Client: How does a binder grip a helix whose exposed face is mostly small and branched hydrocarbon side chains, with charges around its edges? That is the problem on this late embryogenesis abundant LEA-2 domain protein from Cucurbitaceae.

The target is: MTMTRKLKFQVNNANLTQFNLTDDSQLLFQLSLNMTVKNPNRGFGVFFDSIEVAVLYQGIKFSNVSLSPFYQGQEGKSSLNFRFDGQQLMNLDAKQLAVFTLEQLVDIFSIKVELRLHMRVKIGFIRIKLNPKVRCGLNLPLISHERSLFRFRIIGCFVTY

The starting minibinder, 88 residues long, is: NDEEEAQRLYRKFRKVAKKFRKAYRKLRKKDPDAKLVFEIQYDDDGDRVFIFAKVFVDDDDEEIRKILRKMQRLFKKLQKLFKKLRRA

Backbone model:
Amino acid sequence: MTMTRKLKFQVNNANLTQFNLTDDSQLLFQLSLNMTVKNPNRGFGVFFDSIEVAVLYQGIKFSNVSLSPFYQGQEGKSSLNFRFDGQQLMNLDAKQLAVFTLEQLVDIFSIKVELRLHMRVKIGFIRIKLNPKVRCGLNLPLISHERSLFRFRIIGCFVTY
Amino acid sequence: NDEEEAQRLYRKFRKVAKKFRKAYRKLRKKDPDAKLVFEIQYDDDGDRVFIFAKVFVDDDDEEIRKILRKMQRLFKKLQKLFKKLRRA
Repeated sequence: MTMTRKLKFQVNNANLTQFNLTDDSQLLFQLSLNMTVKNPNRGFGVFFDSIEVAVLYQGIKFSNVSLSPFYQGQEGKSSLNFRFDGQQLMNLDAKQLAVFTLEQLVDIFSIKVELRLHMRVKIGFIRIKLNPKVRCGLNLPLISHERSLFRFRIIGCFVTY
Repeated sequence: NDEEEAQRLYRKFRKVAKKFRKAYRKLRKKDPDAKLVFEIQYDDDGDRVFIFAKVFVDDDDEEIRKILRKMQRLFKKLQKLFKKLRRA
């Protein structure tokens, strides 16, 4: 069994251009993400059969998308682009509303990104199915507001196999 | 009940936040280069634990100092109300 190095996931850029709660509890959002997935291994490629991406605010999913399948060769590097645009009913309690108010005051929102992957690794005649989950925490400035806030920051990404 | 108290605290919090934003806008009119820097501390799970703010100004006149003291008082109220809301 050849030792394999784990895939590397990185959020390269995230642009939050709308994030607002209406009086009737509708979250209006516009978010774009650019991510890199890197296969550092020399001996094999990876078939990405399914990638589901969800975005969450305070533990509540507000949007999700899926990518078409693709192949990444040995030592491959792929740029993944996601766009989340719409509205979602979001019932926040008083504590959660206070958090939203604070984040709105500073125009920086804590958003979590979760990826669920279904992938196959082929090593000679051996095929291995892996279903990793990736979780990233992001602090995203609202770009359409006046400048006085911090730049985009990644809190961290964790991969579970 | 606890939900009614939490909503009452949130409404008060929102009113104080509105006053803080208004004071910051007034500061920016007198010192357009003024900067407001927030810091949010997170625990290991990424939950918001604590917030504080620093304000930087280029000018040091009495009217700017007056606005800064008001902002400081308002932000301390926000911190206290947030702490109460987290415990509720």

Consultant: Nonpolar surfaces generally need a close fit that excludes water. Here the site centers on target residues Ala94 through Val106. All the structures and binding effects are computed, and only experiments could confirm them.

Client: Round one changes binder Phe13 to Ile and Leu36 to Ser. Phe13, in the first helix, rests on target Ala98, Thr101 and Leu102; Leu36, in the first strand, has no stable contact.

Consultant: The pair performs on a par with the start in silico and is not kept. Ile13 reaches only Thr101, and Ser36 grazes target Leu149. Binder Tyr10 loses its hydrogen bond to target Thr101, while binder Ile40 gains target Val106, so losses and gains may offset each other.

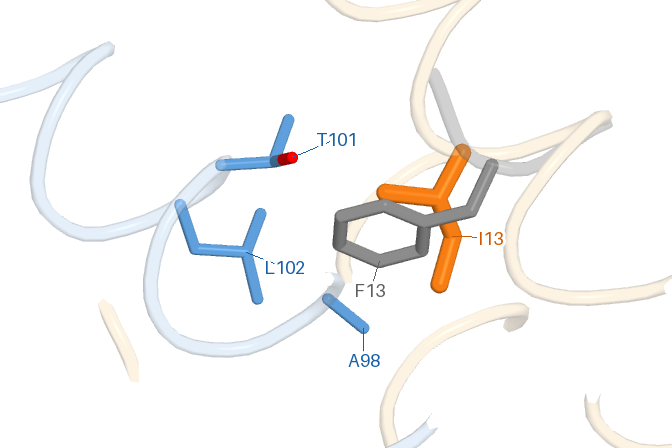
Phe13 to Ile beside Ala98, Thr101 and Leu102, with the old side chain gray, the new one orange and target residues blue. Throughout, dashed lines are the polar contacts of just the one model drawn; the text follows the consensus of the predictions, so the two can differ.

Client: What about Ala6 to Val? That first-helix alanine just brushes target Ala94.

Consultant: It underperforms in silico, and no reliable binding arrangement emerges. Valine's branching suits helices less well than alanine, which may contribute.

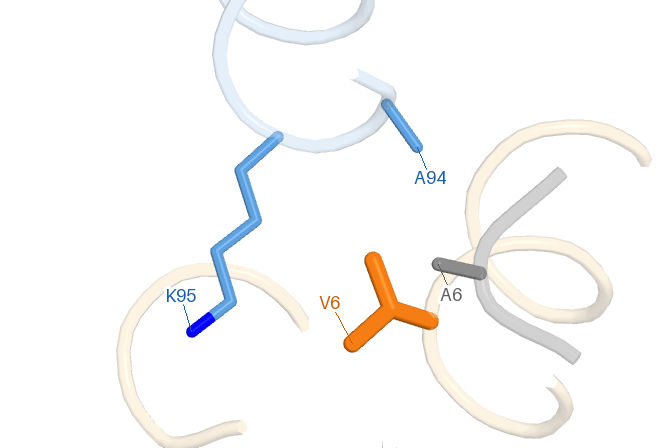
Ala6 to Val near target Ala94 and Lys95.

Client: And Ala6 to Leu, at the same light contact?

Consultant: Leucine also underperforms in silico. It still only brushes Ala94, while binder Tyr10 loses that residue and binder Val37 loses target Phe150. Leucine is comfortable in helices, so added bulk is the likelier explanation for both results.

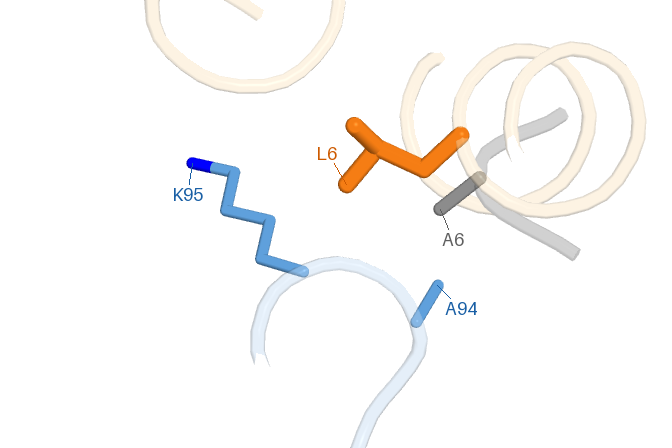
Ala6 to Leu near target Ala94 and Lys95.

Client: Next is Ala88 to Asp, at the binder's C-terminus, where the backbone hydrogen-bonds to target Lys95.

Consultant: This outperforms the start in silico and becomes the working design. Asp88 has no lasting target contact, and target Leu102 trades binder Phe82 for Phe38. A negative charge might suit the nearby lysine, but the contacts do not explain the gain.

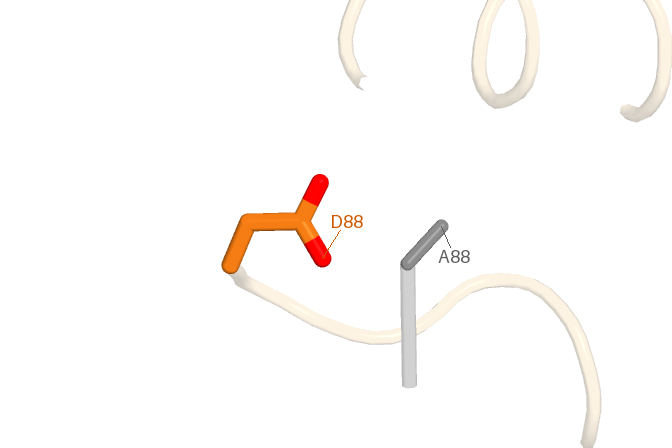
Ala88 to Asp, with the old binder laid onto the new pose and no target residue close enough to draw.

Client: Then Arg48 to Pro, in the loop between strands? It initially paired with target Glu103, but has no steady partner in the working design.

Consultant: Proline outperforms arginine in silico and is carried forward. It settles against target Lys95 and Val99. Its ring probably offers a compact nonpolar surface while stiffening the loop.

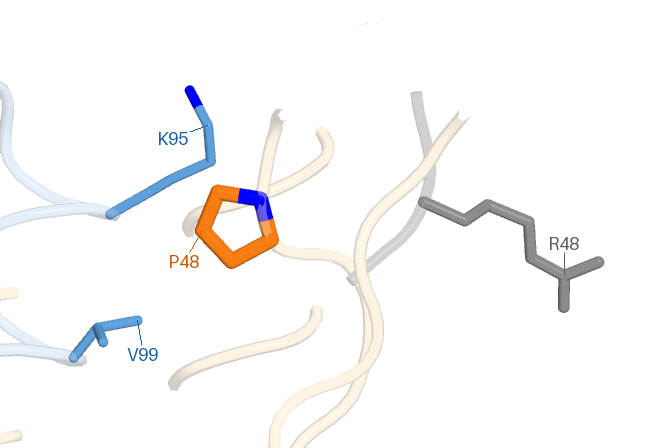
Arg48 to Pro by target Lys95 and Val99, with the old binder laid onto the new pose.

Client: How does Tyr10 to Phe fare? This first-helix tyrosine lies against target Leu97 and Ala98 and hydrogen-bonds to Thr101.

Consultant: It ties with the working design in silico and is set aside. Phe10 keeps both nonpolar contacts without the hydrogen bond, suggesting that the ring matters more than the hydroxyl.

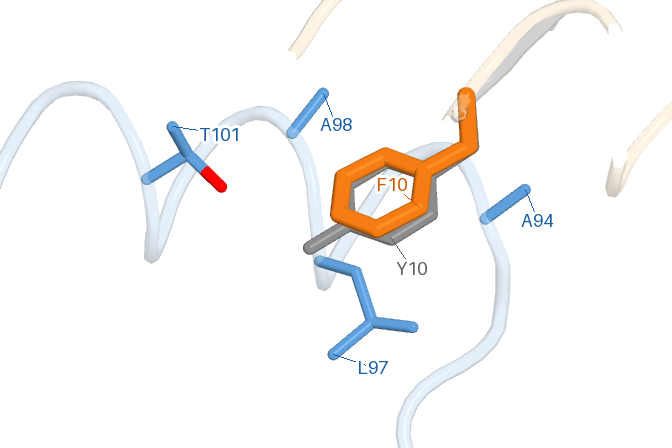
Tyr10 to Phe among target Ala94, Leu97, Ala98 and Thr101.

Client: Now Phe13 to Leu with Ala34 to Phe. Phe13 covers target Ala98, Thr101 and Leu102, and Ala34, in a loop, skims Leu149.

Consultant: Together they underperform in silico by a wide margin. The binder shifts, Leu13 misses Leu102, and Phe34 finds no steady partner. Binder Leu36 and Phe38 also lose contacts, despite gains elsewhere. Shortening residue 13 was tolerated in round one, alongside a different replacement, so it cannot simply take the blame.

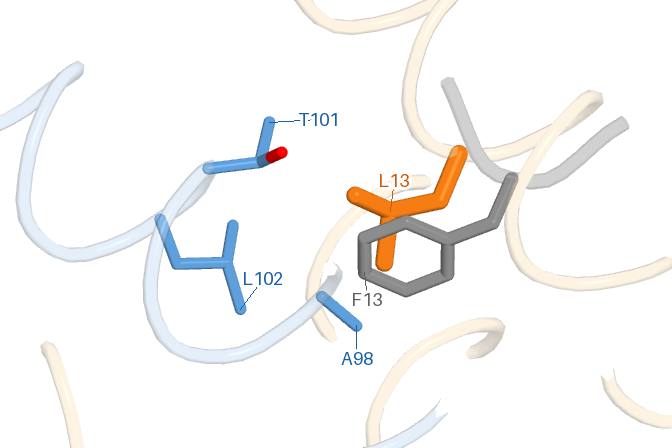
Phe13 to Leu beside target Ala98, Thr101 and Leu102.

Client: What of Ala34 to Leu with Val37 to Gly? Ala34 skims target Leu149, and Val37, in the first strand, leans on Phe150.

Consultant: This combination underperforms in silico. Leu34 holds no contact, Gly37 hardly reaches Phe150, and the binder moves, pulling its Phe38 off target Leu102 and Leu105. Glycine may loosen the strand. Both rounds that enlarge Ala34 also shift the binder, though neither isolates that replacement.

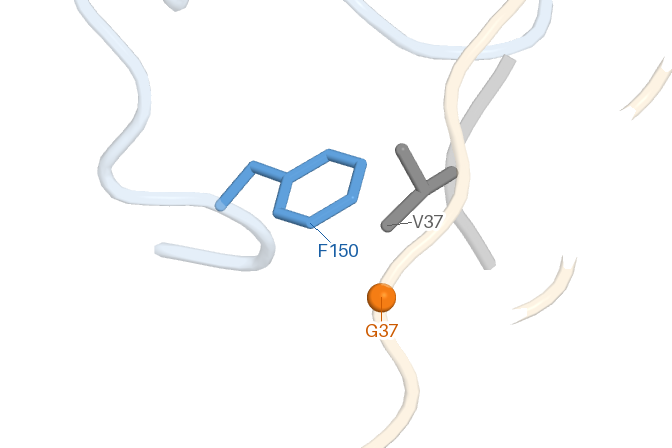
Val37 to Gly by target Phe150, with the old binder laid onto the new pose.

Client: Ile51 to Leu is in the second strand, where isoleucine touches target Leu102.

Consultant: The isomer underperforms in silico. Leu51 still touches Leu102, so the contacts offer no explanation. Isoleucine's stronger preference for strands may be the difference.

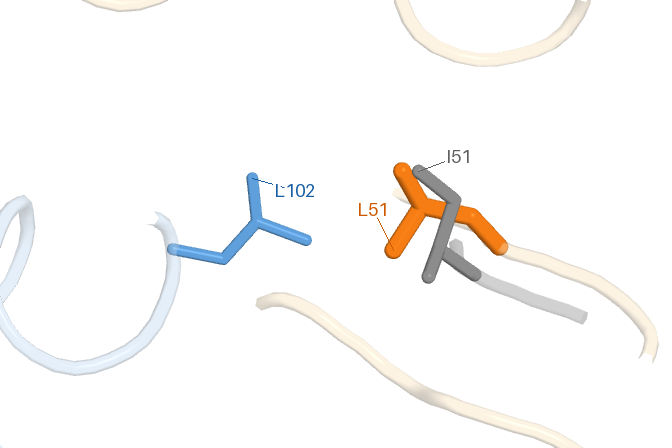
Ile51 to Leu against target Leu102.

Client: And Ile40 to Trp, a first-strand position resting on target Val99?

Consultant: Performance in silico is essentially unchanged, so isoleucine stays. Trp40 reaches both Val99 and Leu102. There seems to be room for a large ring, but no evident reward.

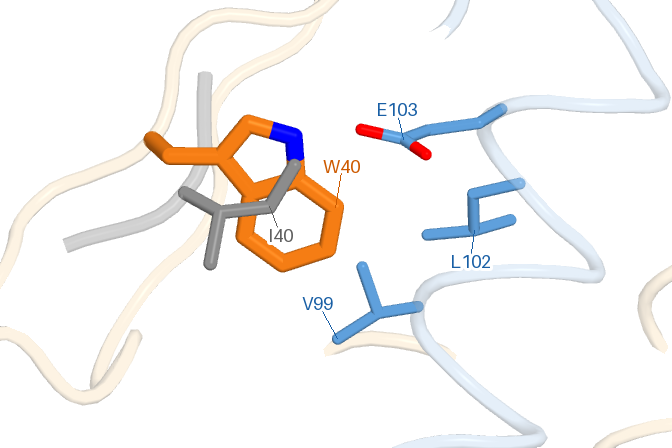
Ile40 to Trp near target Val99, Leu102 and Glu103.

Client: Pro32 to Glu changes a loop residue with no consistent target contact.

Consultant: It underperforms heavily in silico. Glu32 makes no steady contact either, yet the binder repositions: its Ile40 leaves target Val99 and its Phe75 meets Leu102. Proline may hold the loop in a shape that supports the binding face.

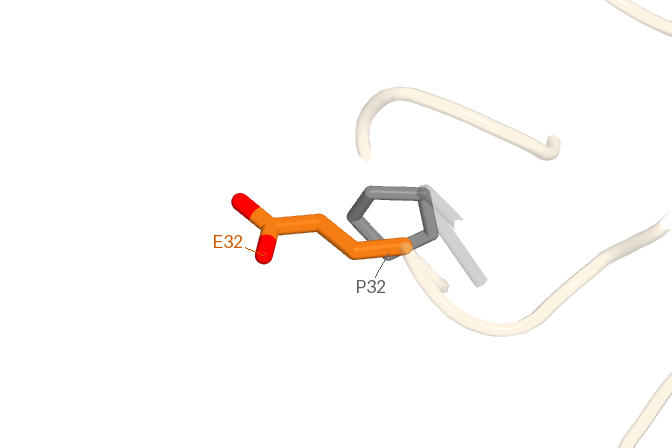
Pro32 to Glu, with no target residue close enough to draw.

Client: Consider Phe38 to Ile with Arg86 to Val. Phe38, in the first strand, contacts target Leu102, Leu105 and Val106; Arg86, in the second helix, lies against Lys95.

Consultant: The pair outperforms the working design in silico and replaces it. Both new residues keep those partners. In addition, binder Ala17 meets target Leu105, and binder Arg21 gains a hydrogen bond to the Gln104 backbone and a salt bridge with Asp107. The smaller Ile38 may allow closer seating, and Val86 removes a positive charge beside a lysine, but their contributions cannot be separated.

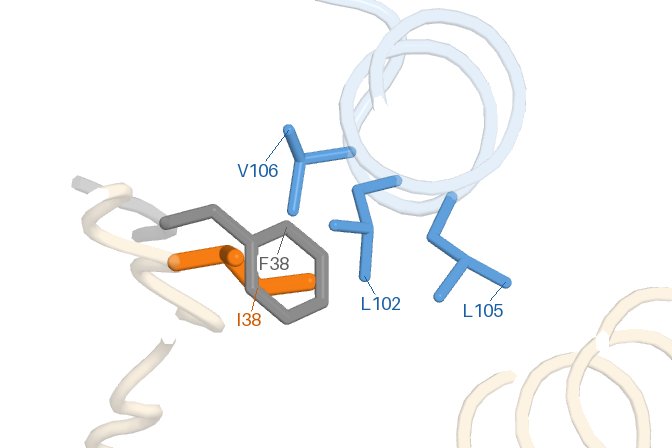
Phe38 to Ile against target Leu102, Leu105 and Val106.

Client: What happens with Glu62 to Pro, a second-helix residue without a regular target contact?

Consultant: The two are level in silico, and glutamate remains. Pro62 also stays clear of the target. It sits near the start of the helix, where proline is often tolerated.

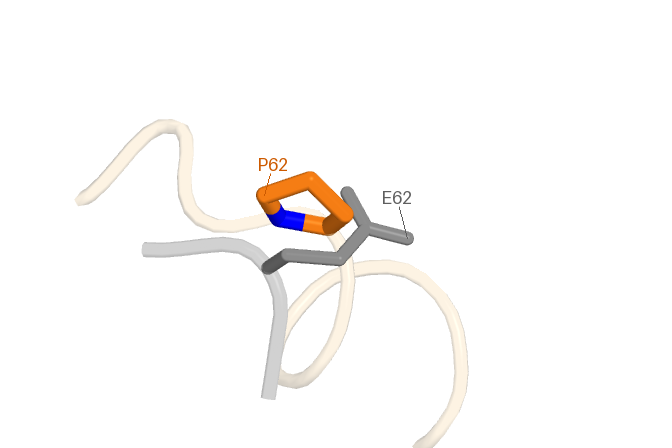
Glu62 to Pro, with no target residue near enough to show.

Client: Asp47 to Glu lengthens a loop side chain that just reaches target Lys95.

Consultant: It matches the working design in silico and is not adopted. Glu47 forms a salt bridge with Lys95, but exposed ion pairs compete with water and may yield little.

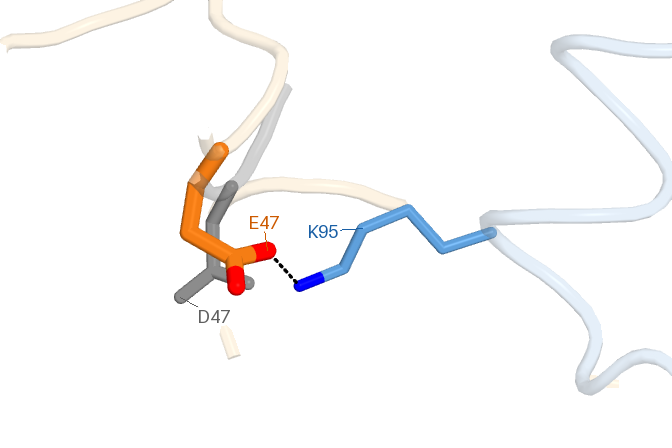
Asp47 to Glu beside target Lys95.

Client: And Arg21 to Gln with Pro48 to Lys? Arg21, in the first helix, engages target Leu105, Asp107 and the Gln104 backbone, while Pro48 sits on Val99.

Consultant: These replacements underperform in silico and are dropped. Gln21 retains only Leu105, and Lys48 still touches Val99. Losing arginine's polar bonds, proline's rigidity, or both could account for it.

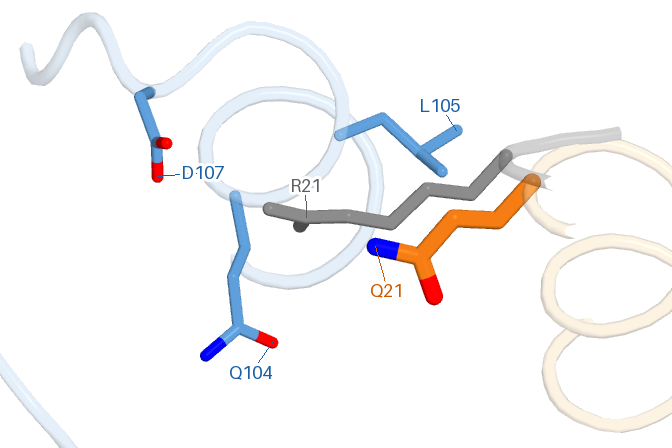
Arg21 to Gln near target Gln104, Leu105 and Asp107.

Client: Which design comes out best overall?

Consultant: The one carrying Ala88 to Asp, Arg48 to Pro, Phe38 to Ile and Arg86 to Val. It far outperforms the start in silico, with a confidently predicted interface.

Its sequence is: NDEEEAQRLYRKFRKVAKKFRKAYRKLRKKDPDAKLVIEIQYDDDGDPVFIFAKVFVDDDDEEIRKILRKMQRLFKKLQKLFKKLVRD

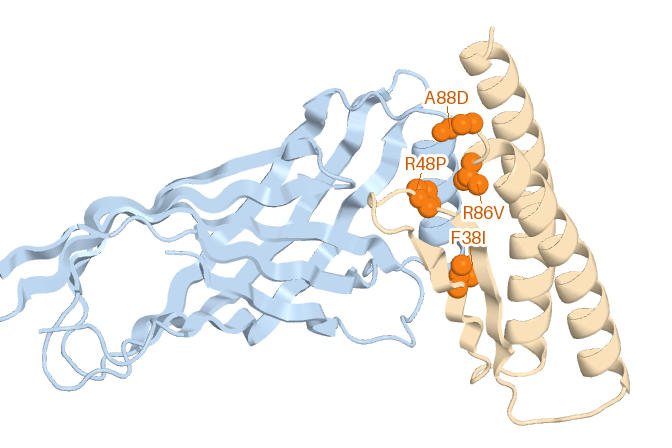
The final complex, with the target pale blue, the binder pale orange and side chains that differ from the start as orange spheres.

Client: So what does this target want from a binder?

Consultant: The predictions favor a fitted nonpolar cradle around its helix. Binder rings at 10 and 13 cover target Ala98 and Thr101. Phe13, Ile38, Ile40, Ile51 and Phe82 surround target Leu102, while binder Ala17, Phe20 and Ile38 meet Leu105. At the edges, the favored design has Arg21 reaching target Asp107, Pro48 on Val99, Val86 beside Lys95, and an acidic residue at 88.

They argue against enlarging binder Ala6, swapping Ile51 for leucine or giving up Pro32, and less certainly against bulk at 34 or glycine at 37. An extra contact or salt bridge alone need not improve predicted binding.